# Mutating a minibinder against 2-amino-4-hydroxy-6-hydroxymethyldihydropteridine pyrophosphokinase

The target was 2-amino-4-hydroxy-6-hydroxymethyldihydropteridine pyrophosphokinase from Pseudomonadota.

Target sequence: MRWRPAYVGLGSNLDDPERQVVDGFARLVALPGSRLVLRSGLWSSAPLGPPDQPDFVNAVAGLLTALEPLALLGELRAIERAQGKVEPSIRWGPRRIDLDLLLLGELCCDSGGLQLPHPGLHQRNFVLYPLAEIAPELWVPGHGRVRMLLGQVGGDGVRPLGKWGSGERSKAQ

Starting binder: MRRKRKEKFKRWLRQFMKILKQILKQNGFDVDDIEDDEEDVDPESMIKLLEKILEAVEKQGGEENDDLAEIIKDFLKELKKDA

Computed backbone of the complex, before any changes:
Amino acid sequence: MRWRPAYVGLGSNLDDPERQVVDGFARLVALPGSRLVLRSGLWSSAPLGPPDQPDFVNAVAGLLTALEPLALLGELRAIERAQGKVEPSIRWGPRRIDLDLLLLGELCCDSGGLQLPHPGLHQRNFVLYPLAEIAPELWVPGHGRVRMLLGQVGGDGVRPLGKWGSGERSKAQ
Amino acid sequence: MRRKRKEKFKRWLRQFMKILKQILKQNGFDVDDIEDDEEDVDPESMIKLLEKILEAVEKQGGEENDDLAEIIKDFLKELKKDA
């Protein structure tokens, strides 16, 4: 099977984070061997690390891709570099843009610098809320359906911003 | 084991159809006849539906539809292999 669904988390808390996430979606449209299909709205979330850094803007993209797992990861890292990703001085510090490969079909992998499903996916509400917007019935291998995981983590520190990554407004807007 | 593989394939099938429906809508195709949340998907019925869609996509043509036709063909190959 060449073509598989893939889900990519986007996050930013530097240099106009909403704009950075929107730009990230635009670059995902240009991925080789892939089609950007689904875009969540934008979400604000509290940082995991030091509390004196800005809040994050998070979103999730749904793709259909023919890229092999490491090739897709390489392309995501190239987008991060092109948007000026800077290594933070401390772990979990501020970031201009992060692109996390969350899922590629139902592939389970833990080698070559790649972990699928993404190891934090099932416990991170700032991933699960935008993911549930576009794929509430998606099965996460080893953990179950996204909508059930969402009910387990709760909404502390995460809220919708009412904007979409494509520039489209949410249906409620 | 065989039941687990069939359940994994059915989950994948439902997810893929949801994605395909969205791509078809983006490319201007009528998608009202596509069910993307059915629990028990009949592979033979899905093959027939996808073959009709493939014909329409190929008839319309264009670079974007060539990629879409390739996607549908790839999926049909897998679906027929498991049928």
């Amino acid at each position: 099977m060449r073509w598989r669904p893939a889900y990519v988390g986007l996050g930013s808390n530097l240099d106009d984070p909403e704009r950075q996430v929107v730009d990230g979606f635009a670059r995902l449209v240009a991925l080789p061997g892939s089609r950007l299909v689904l875009r969540s709205g934008l979400w604000s979330s509290a940082p995991l690390g030091p509390p004196d850094q800005p809040d994050f803007v998070n979103a999730v993209a749904g793709l259909l891709t023919a890229l092999e797992p490491l090739a897709l990861l390489g392309e995501l890292r190239a987008i991060e570099r092109a948007q000026g990703k800077v290594e933070p001085s401390i772990r979990w510090g501020p970031r201009r843009i992060d692109l996390d490969l969350l899922l590629l079909g139902e592939l389970c992998c833990d080698s070559g610098g790649l972990q699928l499903p993404h190891p934090g996916l099932h416990q991170r509400n700032f991933v699960l809320y935008p993911l549930a917007e576009i794929a509430p019935e998606l099965w996460v291998p080893g953990h179950g359906r996204v909508r059930m995981l969402l009910g387990q983590v709760g909404g502390d520190g995460v809220r919708p911003l009412g904007k979409w990554g494509s520039g489209e407004r949410s249906k409620a807007q | 084991m065989r039941r687990k593989r069939k359940e994994k394939f059915k989950r994948w099938l439902r997810q893929f159809m949801k994605i395909l429906k969205q791509i078809l809508k983006q490319n201007g195709f009528d998608v009202d006849d596509i069910e993307d949340d059915e629990e028990d998907v009949d592979p033979e019925s899905m093959i027939k539906l996808l073959e009709k869609i493939l014909e329409a996509v190929e008839k319309q043509g264009g670079e974007e539809n060539d990629d879409l036709a390739e996607i549908i063909k790839d999926f049909l190959k897998e679906l027929k292999k498991d049928a």

Nothing was tested at the bench, and all structures and effects on binding are a model's predictions.

## Along the binder's third helix

The first mutant, D to S at position 67, was predicted to leave binding about the same. D67 had only grazed target R35, whereas the serine formed a hydrogen bond with it. The binder also shifted, gaining and losing contacts along its first helix, which may have offset the new bond. The starting design remained the baseline, the best design so far and the one the next mutant was built on.

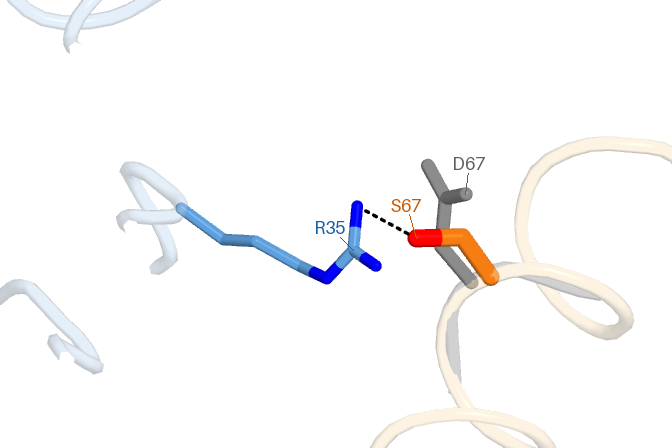
D to S at position 67 beside target R35, with the old side chain in gray, the new one in orange and the target in blue. In every panel, a dashed line is a polar contact in that particular model; some don't hold up in repeat predictions, and the text doesn't count them.

Changing F to T at position 75 was predicted to improve binding greatly. The phenylalanine had rested against target M1, while the smaller threonine just brushed target W3. The binder settled into a new pose in which its F9 and W12 lay against target R2, and W12 hydrogen-bonded to the backbone of target W3. Binder R14 also left the neighborhood of the like-charged target R145, although binder K8 and R11 lost some packing.

The benefit probably came from this rearrangement, since the threonine itself touched so little. This mutant became the baseline.

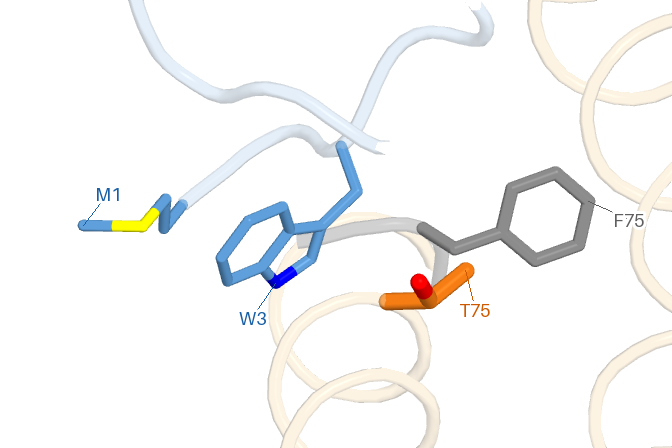
F to T at position 75, with target M1 and W3.

The mutation D to A at position 82 was predicted to be very damaging. D82 had formed a salt bridge with target R2, which the uncharged alanine could not do, and the mutant could not be placed reliably on the target. The charge pair may have helped hold this end of the helix in position.

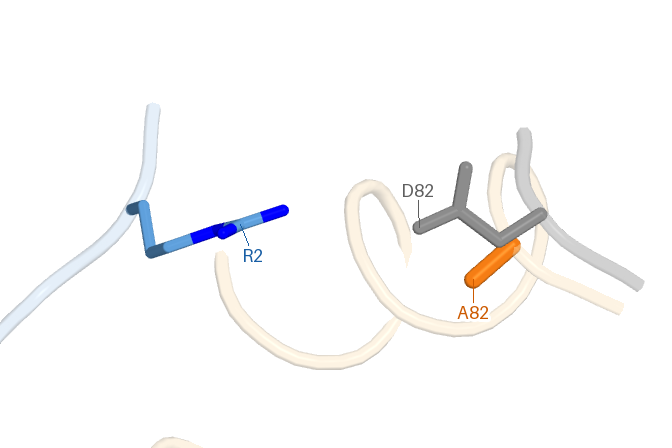
D to A at position 82, overlaid on the baseline pose near target R2.

With I to W at position 71, the design was expected to be a much weaker binder. I71 had nestled among target W3, R35 and L64, and with tryptophan there the model found no convincing arrangement. A site that suited a compact, branched side chain probably lacked room for a double ring.

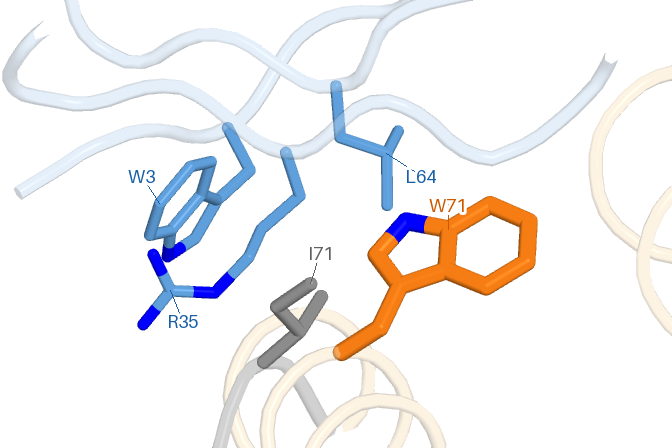
I to W at position 71, among target W3, R35 and L64.

## The middle of the first helix

Swapping F to Y at position 16 was predicted to impair binding severely. F16 had sat against target W3 and L64. The tyrosine kept L64 but traded W3 for target M1 and P5, and the pose moved. Some new contacts formed, but binder F9 and W12 lost target R2, and W12 lost its backbone hydrogen bond. The added hydroxyl may have fitted this greasy patch poorly, undoing contacts that had arrived with T75.

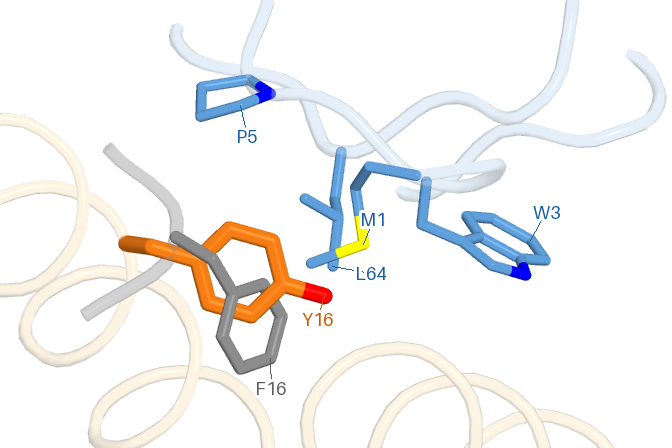
F to Y at position 16, with target M1, W3, P5 and L64.

Next door, Q to K at position 15 was predicted to be very harmful. The glutamine had touched target P5, G105 and E106, while the lysine engaged only E106, forming a salt bridge. Despite some new packing elsewhere, binder F9 and E78 lost contacts at the target's N-terminus. An added charge pair was apparently a poor trade for the glutamine's broader fit.

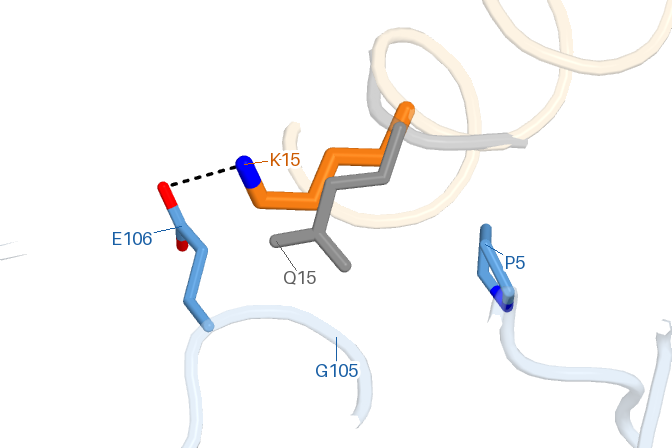
Q to K at position 15, with target P5, G105 and E106.

## Acidic residues facing the target's N-terminus

The mutant with E to L at position 78 was expected to be a far weaker binder. E78 had lain against target M1 and R2, hydrogen-bonding to the backbone of the former and forming a salt bridge with the latter. Leucine could make neither polar interaction and hardly reached M1, so it seemed to offer little in return.

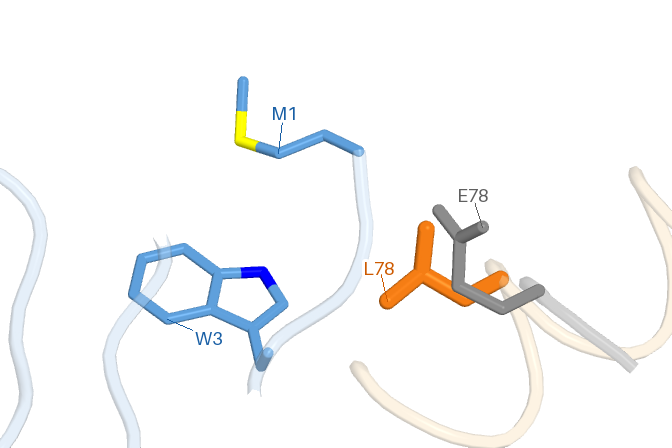
E to L at position 78, with target M1 and W3.

One turn back along the helix, D to M at position 74 was predicted to be highly damaging. The aspartate had made a hydrogen bond to target W3, and the mutant had no dependable pose. A longer, nonpolar side chain was probably unable to replace that short polar link.

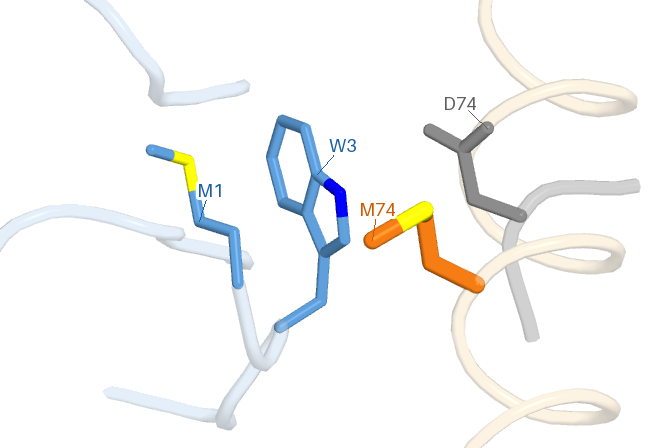
D to M at position 74, near target M1 and W3.

A charge reversal, E to R at position 78, was predicted to impair binding sharply. Where glutamate had paired with target R2, arginine would bring a like charge, and the model could not settle on a placement. Repulsion may have contributed, but neutral leucine had also fared badly, so losing the glutamate's interactions was the simpler explanation.

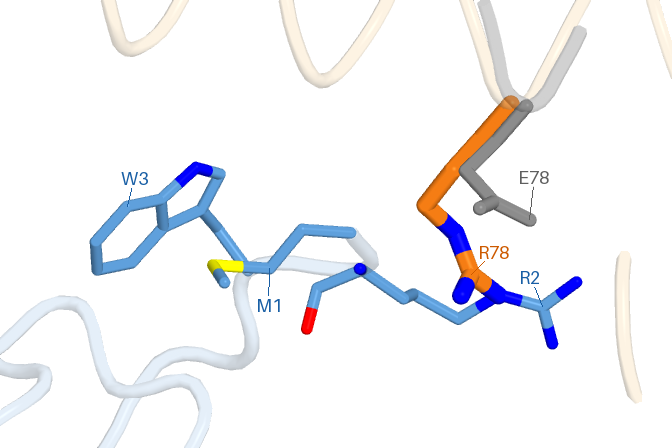
E to R at position 78, overlaid on the baseline pose with target M1, R2 and W3.

Changing D to M at position 82 was predicted to be very harmful. The salt bridge to target R2 disappeared and the methionine found no lasting partner, while binder F9 and Q15 slipped off target R2 and P5, respectively. Both a small and a long neutral replacement had now done poorly, suggesting that the charge mattered in this baseline.

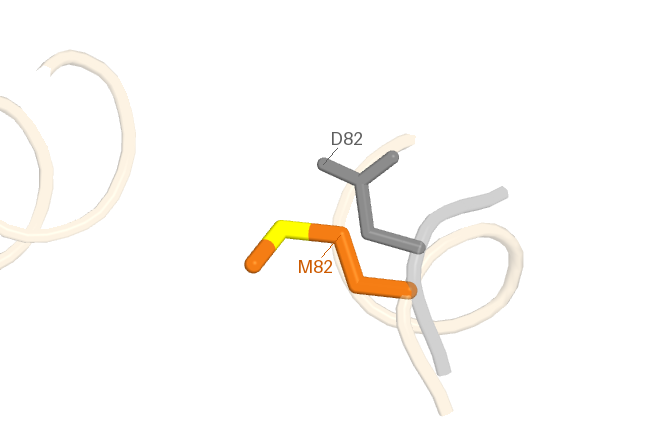
D to M at position 82, with no target residue near enough to show.

## Around the target's R35 to L38 strand, and back along the first helix

The mutation Q to T at position 22 was predicted to impair binding, though less drastically. Both side chains touched target L38, and the contact that disappeared was a distant one, the salt bridge from binder E78 to target R2. The local contacts did not explain the result, although threonine is generally less comfortable in a helix than glutamine.

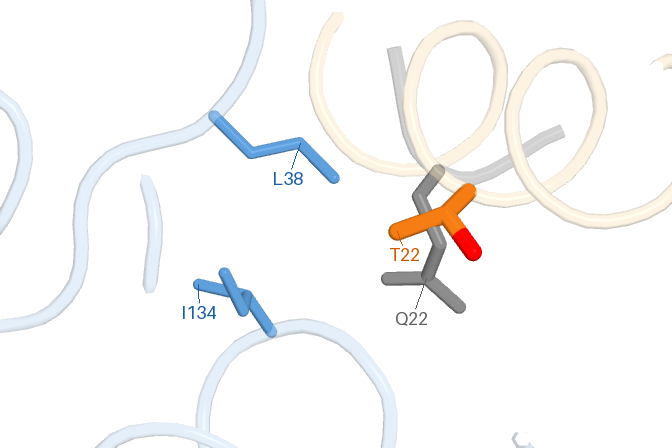
Q to T at position 22, with target L38 and I134.

A turn further on, Q to R at position 26 was predicted to be tolerated, with no clear gain. The arginine kept the glutamine's contact with target L38 and added a hydrogen bond to the backbone of target V37. Pinning down a long, flexible side chain may have cost as much as the bond returned. The baseline kept Q26.

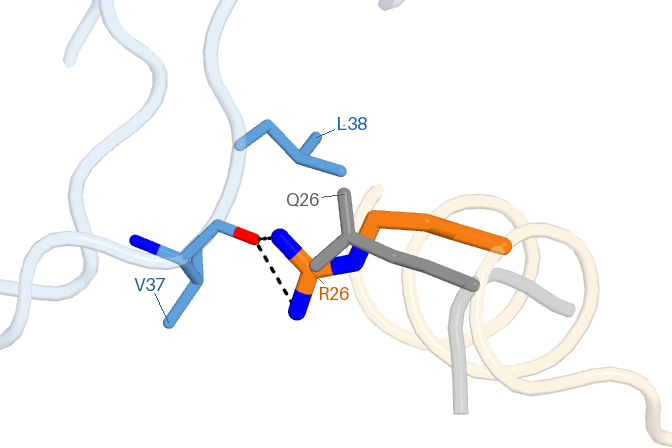
Q to R at position 26, with target V37 and L38.

In the third helix, D to P at position 67 was predicted to be advantageous. The aspartate had only skimmed target R35 and the proline made no stable contact with the target, so contacts did not account for the gain. Serine had made no clear difference here in the starting design, and one possibility is that proline's rigid ring steadied the start of the helix. P67 joined T75 in the baseline.

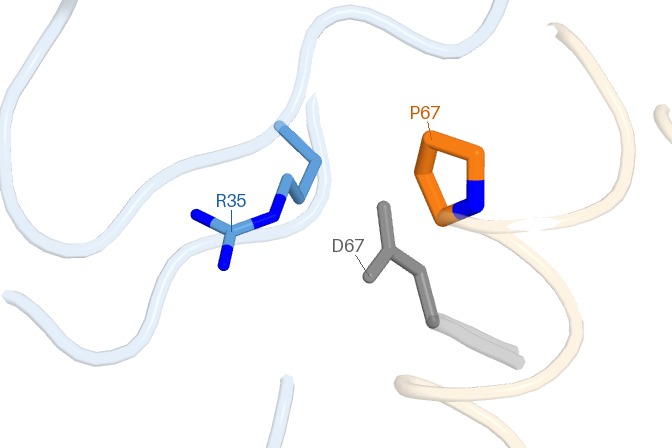
D to P at position 67, near target R35.

With L to F at position 13, in the first helix, the design was expected to be a much weaker binder. Neither side chain made a persistent contact with the target. Even so, binder F9 and W12 lost target R2, W12 moved onto target M1, and binder E78 lost its hydrogen bond to the M1 backbone. The larger ring may have disturbed the binder's own packing and displaced its neighbors.

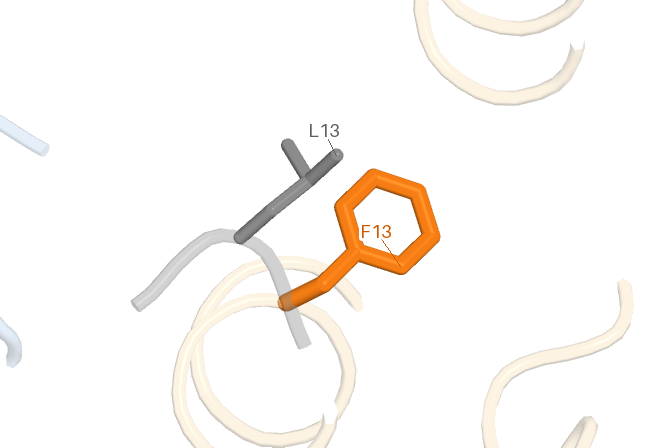
L to F at position 13, with no target residue close enough to draw.

Trimming I to A at position 23 was predicted to improve binding. The alanine still touched target V37 and L38, as the isoleucine had. Around it, binder I19 reached target G62, binder P67 reached target R35, and binder L68 reached target V37. The smaller side chain plausibly let both helices sit closer to the target's strands. The salt bridge from binder D82 to target R2 was lost, so it was evidently dispensable in this setting. A23 was carried forward.

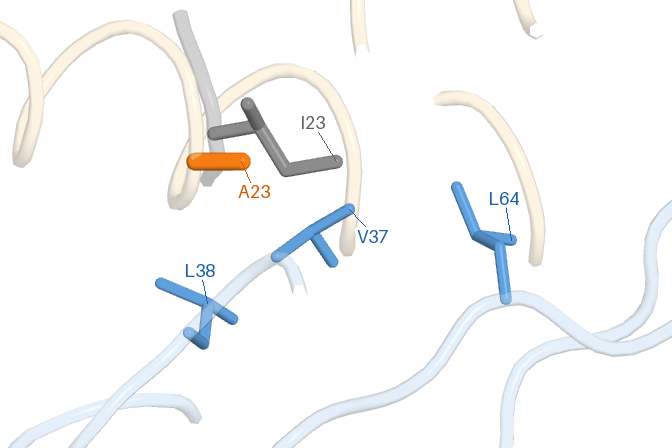
I to A at position 23, with target V37, L38 and L64.

## The interface as a whole

The best design combined I to A at position 23, D to P at position 67 and F to T at position 75. It was expected to be a far stronger binder than the starting design, and its interface was modelled with confidence.

Final binder: MRRKRKEKFKRWLRQFMKILKQALKQNGFDVDDIEDDEEDVDPESMIKLLEKILEAVEKQGGEENDPLAEIIKDTLKELKKDA

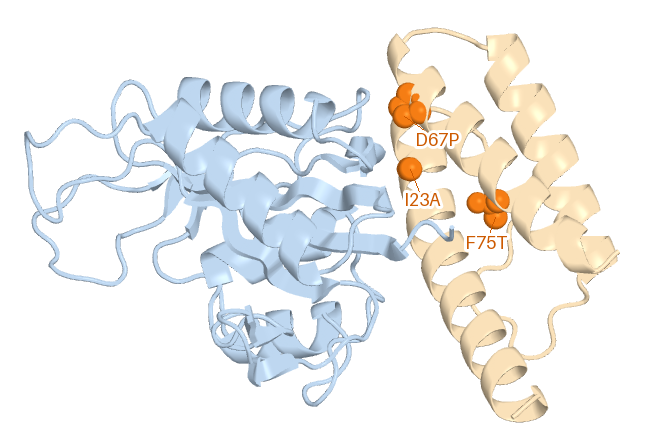
The final complex, with the target in pale blue, the binder in pale orange and the mutated side chains as orange spheres.

The predictions favored a closely fitted hydrophobic center, with binder F16 and I71 against target W3 and L64, and binder I19, which was never mutated, spanning the neighboring strands. Adding a hydroxyl at 16 or bulk at 71 was predicted to be damaging, as was a larger side chain away from the interface at 13. Smaller residues were preferred at 23 and 75, and proline at 67.

Around that center, the predictions favored glutamine at binder positions 15 and 22, an aspartate at 74 to hydrogen-bond with target W3, and a pose that kept binder F9 and W12 against target R2. The acidic residues at 78 and 82 beat every replacement tried, although neither held a steady contact in the final complex. The predictions argued against making these acids nonpolar or reversing the charge at 78, and against counting on an extra hydrogen bond or salt bridge without checking what happens to the surrounding fit.